Student: Which surface of the target does this minibinder cover? The target is a DUF3016 domain-containing protein from Undibacterium.

Target sequence: MKKLLLATLLLGSLSHTALAGEAKVSWGKLDNFSDIHPGHSENKDQFRARLMQEFADVFNGFAQKLPEGFVLQIDVSDLDLAGDIRPGIWLQGTQIRLMREIYWPKMSFTYELRNAQQEVVAKGKEELNDMDYLHRVKIPSGKTSFDYEEKMLQTWFKRQVATGQFPSKDSKAIAGNP

Starting binder: QERRRDDVELKFYKENDYYILRLTFDDGKVYEIKIEKEDGKYPPKEEKTSDGKVIYAELDDKGQLTVVIKE

Here is the predicted structure of the unmutated complex.
Amino acid sequence: MKKLLLATLLLGSLSHTALAGEAKVSWGKLDNFSDIHPGHSENKDQFRARLMQEFADVFNGFAQKLPEGFVLQIDVSDLDLAGDIRPGIWLQGTQIRLMREIYWPKMSFTYELRNAQQEVVAKGKEELNDMDYLHRVKIPSGKTSFDYEEKMLQTWFKRQVATGQFPSKDSKAIAGNP
Amino acid sequence: QERRRDDVELKFYKENDYYILRLTFDDGKVYEIKIEKEDGKYPPKEEKTSDGKVIYAELDDKGQLTVVIKE
């Protein structure tokens, strides 16, 4: 029987998911979003799948700082990717995504944070925009199209922790001691 | 359709074995950036304009051209 494999999987998984929170991300009707165009020849459905996965990875990266058993639910209603797509001035099917100070990213979502007892401990609605986005990401990583959006969301998450809206698993009871 | 006025026109085209990105600003200044394959990849390109702007251009492996213009 595979009992040893089950025990091995539990030991292997204790390294990252058993000791932290998690995030769950849901998306509204993508056809209604302000700008989630690929800006290149990538298939629209493949781009959208990659976008949803990469944003889920971003939020789960934030959740690694939450206490074990916490679940951060994110419901995205709109996304306006950084930059502007320049259709009609392109050769060989290549579109240009132009990043200038006037083309800041925007994102609308609701969030709900539940503790290990599934009680809601924080919730809200955000309409984020990062008008200063070009100064926050100095060198594009080349890894993904979403570096600017990730930085905007990171700033939001850090503010939730700094203001005490979200607990931190690494936070001692220094400021919150009764 | 309310958006801010954009003071630059972009044209992207292939010439021989490389790409040209041409930027034409409203003041009539034109900049051309040559994007050429090196060791199987297109390295990022950066140019400074005479009025102090920095232009960054990167063609990724999915064929997306990203252009950043910083004041």

Tutor: It covers exposed strands and their neighboring loops. Binder strand 6 pairs with the backbone of target R97 and M99, while side chains from strands 1 and 6 rest on the target's hydrophobic I96 and L98. Acidic binder residues meet target R86 and R100. All structures and binding outcomes here come from computed models of the interface, not from measurement.

Student: Binder K14, on strand 1, only grazes target Q92. What does K to M at position 14 do?

Tutor: It is predicted to be neutral. Methionine just brushes target L91, probably too little contact to matter. The starting design remains our baseline, the best so far, on which each variant is built and against which it is judged.

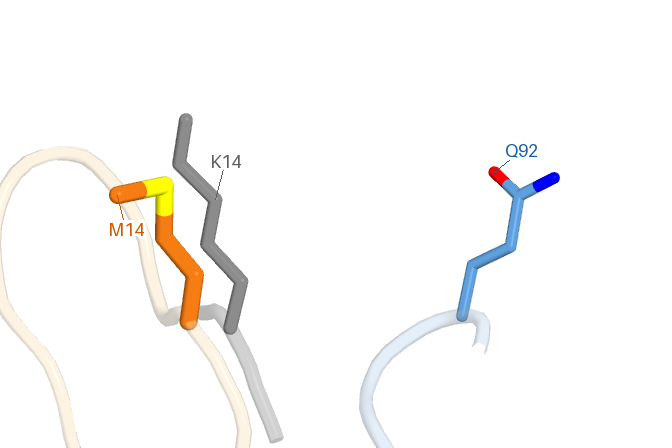
K to M at position 14 near target Q92, with the old side chain gray, the new one orange and the target blue. The close-ups each come from a single predicted structure, whose polar contacts are dashed; only those that persist from model to model count as bonds in the text.

Student: What about E to H at position 58 with K to R at position 62? On strand 5, E58 skims target P140 and G142, while K62, in a loop, lies against target R50.

Tutor: The pair ranks better and becomes the baseline. H58 has no stable target contact. R62 stays against R50, despite their like charges, and forms a salt bridge with target E42, while binder D6 loses its bridge to target R100. The new bridge might help, as might removing the glutamate, but neither mutation can be credited alone.

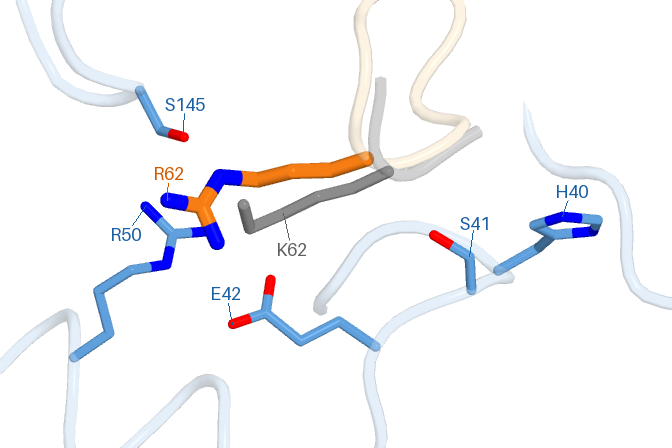
K to R at position 62, with target H40, S41, E42, R50 and S145.

Student: Y56, on strand 5, rests on target I139 and P140. Suppose we combine Y to M at position 56 with R to N at position 62, replacing the partner of target E42?

Tutor: Predicted binding is essentially unchanged, so the baseline stays. M56 keeps P140, and N62 touches target R50 without the salt bridge. Binder H58 gains contact with P140, and binder D60 with target G142 and S145. These may compensate, or the bridge may matter little.

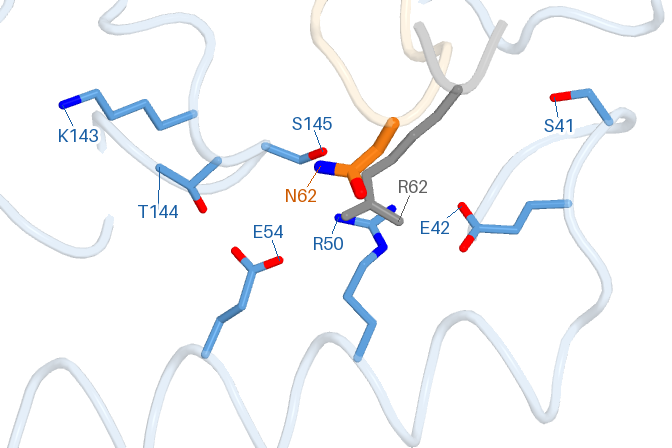
R to N at position 62, with target residues including E42, R50 and S145.

Student: Loop residue D6 has a salt bridge to target R86. How does D to Y at position 6 fare?

Tutor: It is predicted to be tolerated, but is not carried forward. Tyrosine lies against R86, so packing may stand in for the charge pair.

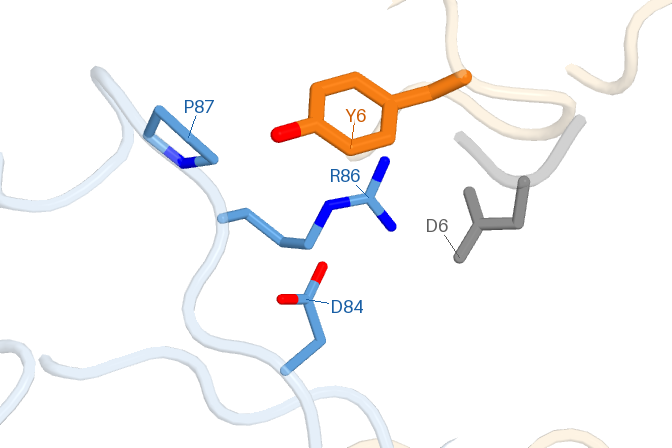
D to Y at position 6 near target D84, R86 and P87, with the old binder overlaid on the new pose.

Student: And R to P at position 5 with R to F at position 62? Loop residue R5 touches target R86, and R62 meets target E42 and R50.

Tutor: This variant ranks about level, leaving the baseline in place. Proline makes no lasting contact, and phenylalanine leans on R50. Again the E42 bridge appears dispensable, though the accompanying mutation could mask a cost.

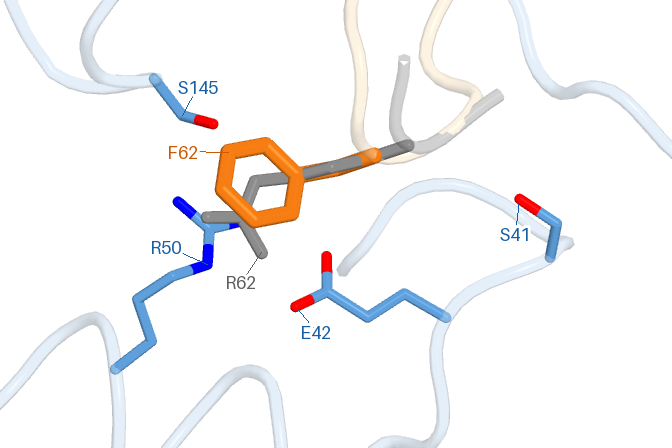
R to F at position 62, with target S41, E42, R50 and S145.

Student: K11, on strand 1, hardly reaches target I89. What happens with K to R at position 11?

Tutor: The prediction is neutral, and lysine stays. Arginine makes fuller contact with I89 and preserves the charge, apparently too modest a change to count.

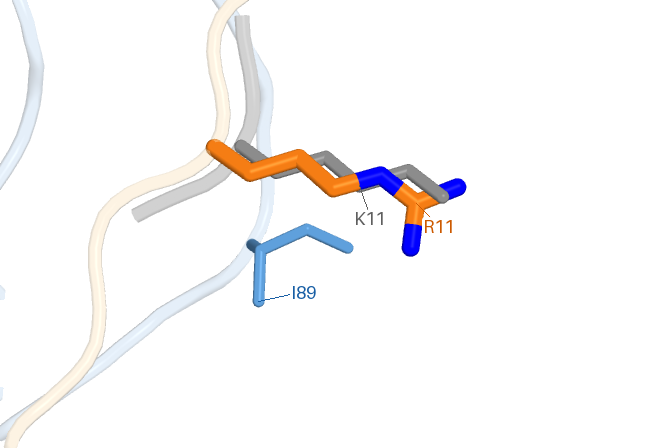
K to R at position 11, beside target I89.

Student: E46, on strand 4, brushes target I139. Does E to K at position 46 matter?

Tutor: Predicted binding is unchanged, as is the baseline. K46 has no persistent target contact, which probably explains why reversing the charge is tolerated. Elsewhere, binder H58 reaches target G142 and binder K70 hydrogen bonds to the backbone of target K138, without evident benefit.

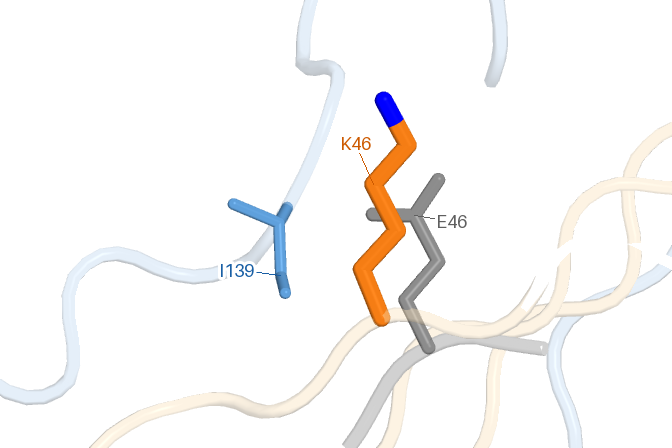
E to K at position 46, with target I139.

Student: On strand 6, T66 sits against target M99. What about T to S at position 66?

Tutor: It is predicted to be tolerated, with no gain, so threonine remains. Serine, a methyl group smaller, loses M99 and only grazes target R97, while binder D6 regains its bridge to target R100. That methyl's packing seems inessential.

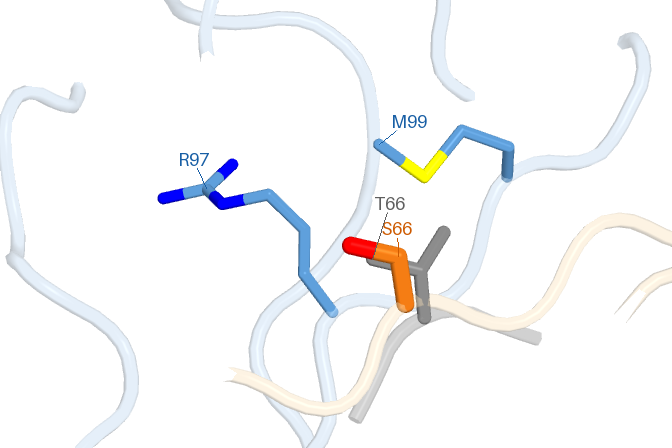
T to S at position 66, with target R97 and M99.

Student: V8, on strand 1, hydrogen bonds through its backbone to target R86. How does V to Y at position 8 compare?

Tutor: It is predicted to be severely damaging and is discarded. The backbone bond survives and tyrosine adds contact with target R100, so the contacts alone don't explain the drop. The ring may be too bulky for a site that suits a compact, strand-favoring valine.

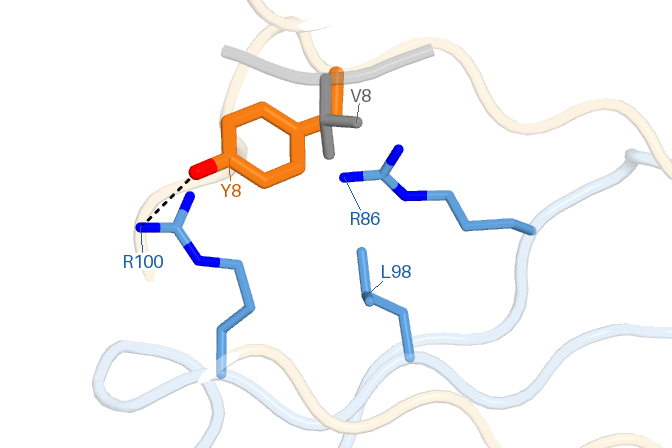
V to Y at position 8, with target R86, L98 and R100.

Student: Back at binder D6, paired with target R86, what does D to H at position 6 do?

Tutor: It ranks about the same, and the baseline holds. Histidine has no steady partner on the target. Binder Q64 gains a hydrogen bond to the backbone of target Q95, while binder Y56 loses target I139. Together with the tyrosine variant, this suggests position 6 does not need an acid.

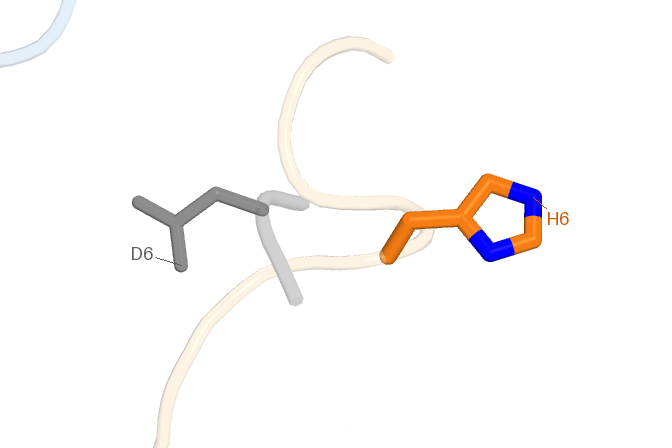
D to H at position 6, with the old binder overlaid on the new pose and no target residue near enough to draw.

Student: K70, on strand 6, lies against target L134. What follows from K to E at position 70?

Tutor: Predicted binding is improved, making this the new baseline. E70 forms a salt bridge with target K138. Binder D6 also recovers target R100, and binder F12 settles on target I96. A likely reason is that a positive side chain no longer sits near the target's lysine.

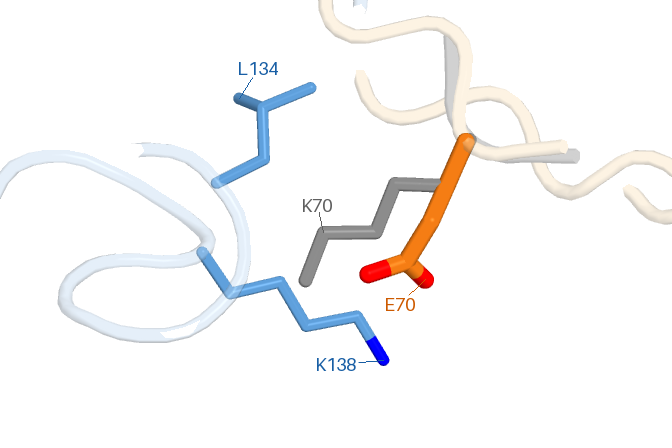
K to E at position 70, with target L134 and K138.

Student: L10, on strand 1, nestles against target R86, I96 and L98. How about L to Y at position 10?

Tutor: That ranks far worse, so leucine stays. Tyrosine touches target I89 and L98, giving up R86 and I96. Binder V8 loses its bond to R86, and binder I69 loses both its L98 contact and its backbone pairing with target M99. The larger, more polar ring probably fits poorly and pries the neighboring strand pairing open.

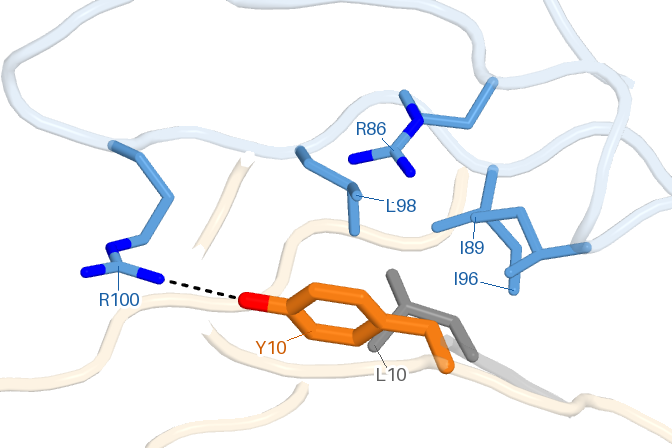
L to Y at position 10, with target R86, I89, I96, L98 and R100.

Student: Consider R to K at position 5 with Q to E at position 64. In this baseline R5 has no stable target contact, and Q64, on strand 6, touches target G39 and H40.

Tutor: Together they are predicted to be deleterious, and neither is kept. K5 also lacks a steady contact, while E64 trades the glutamine's packing for a hydrogen bond to target S145. Binder D6 loses target R100, and binder F12 loses target I96. Position 64 is the likelier cause, since its contacts change, but this variant cannot separate the two.

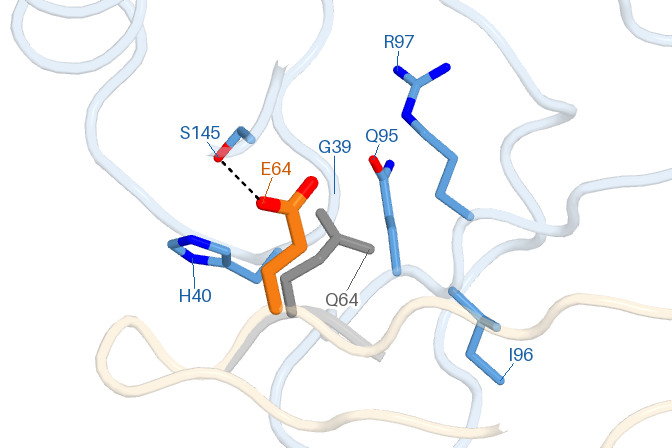
Q to E at position 64, with target residues including G39, H40 and S145.

Student: Loop residue P44 only skims target I139. What does P to T at position 44 bring?

Tutor: It is predicted to be advantageous and joins the baseline. Threonine sits more fully against I139, and binder H58 gains contact with target P140. Replacing the rigid proline may let the binder settle closer to this target loop.

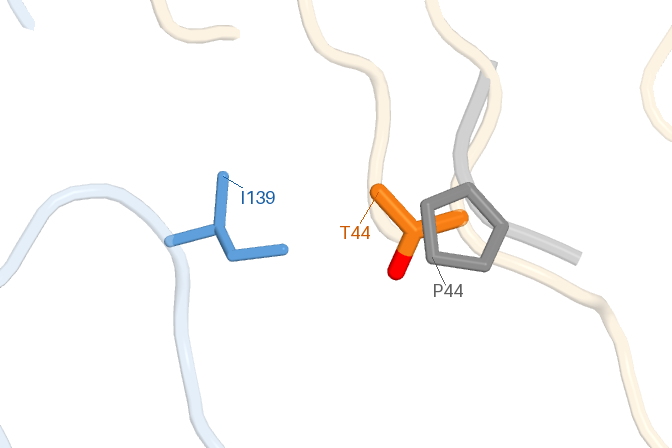
P to T at position 44, beside target I139.

Student: Y56 now rests on target K138 and I139. What happens with Y to R at position 56?

Tutor: Predicted binding is reduced, so tyrosine is retained. Arginine puts a positive charge near K138 and loses the ring's packing. Binder T44 also loses I139, and binder R62 its backbone hydrogen bond to target S41. Since methionine is tolerated here in an earlier paired variant, repulsion or lost hydrophobic contact seems likelier than a strict need for a ring.

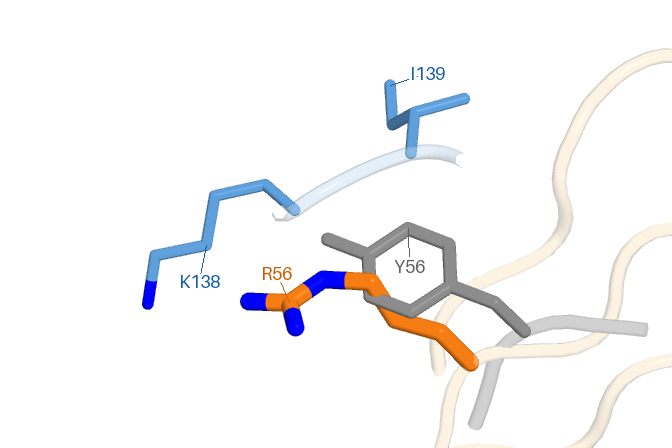
Y to R at position 56, with target K138 and I139.

Student: E70 lies against target K138 and forms a salt bridge with it. What about E to Q at position 70?

Tutor: The mutation is predicted to be neutral, and the baseline keeps glutamate. Glutamine merely brushes target L134 and K138. Because the bridge disappears at no clear cost, the earlier gain probably owes more to removing the binder's lysine than to forming a charge pair.

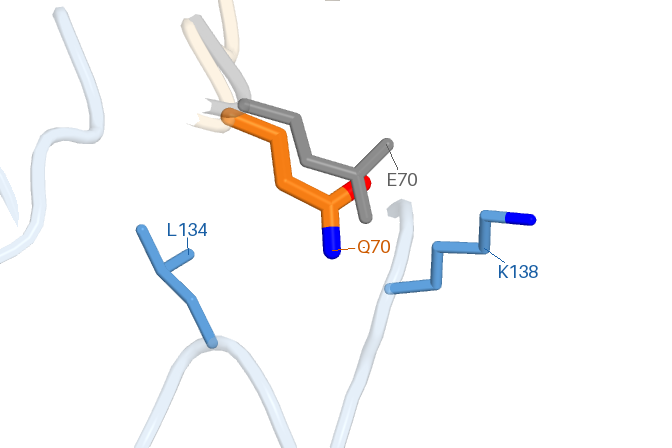
E to Q at position 70, with target L134 and K138.

Student: Which design is best overall?

Tutor: The one carrying P to T at position 44, E to H at position 58, K to R at position 62 and K to E at position 70. It ranks far better than the start, and its interface is confidently predicted.

Final binder: QERRRDDVELKFYKENDYYILRLTFDDGKVYEIKIEKEDGKYPTKEEKTSDGKVIYAHLDDRGQLTVVIEE

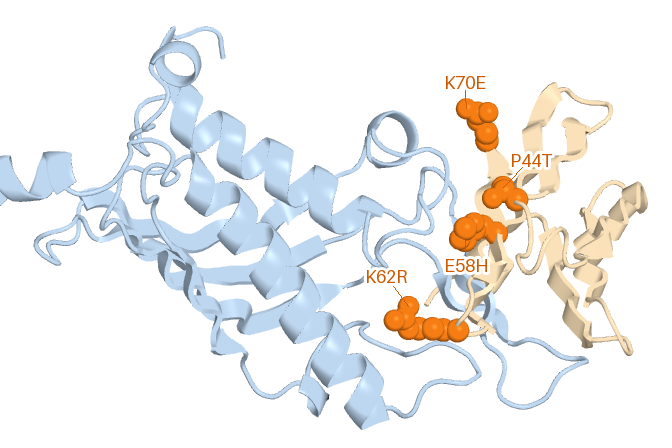
The whole final complex, with the target pale blue, the binder pale orange and side chains that differ from the start as orange spheres.

Student: What does this target want from a binder?

Tutor: The predictions favor a paired strand backed by compact hydrophobic side chains. Binder L65, V67 and I69 bond to the backbone of target R97 and M99 while covering target I96 and L98, although no variant tests them directly. Beside them, the models favor valine at binder position 8 and leucine at 10, and strongly disfavor tyrosine at either.

Near target K138, I139 and P140, they favor threonine over proline at binder position 44, an uncharged packing residue at 56, and glutamate or glutamine at 70. Avoid positive charge at 56 and 70, and be wary of glutamate at 64, which ranks worse alongside lysine at 5.

Binder positions 6, 11, 14, 46 and 66 accept the replacements tried, as does 62 in paired variants. Overall, the predictions favor preserving the hydrophobic fit and strand pairing, and keeping positive charge away from target K138, over holding on to any one of the salt bridges tested.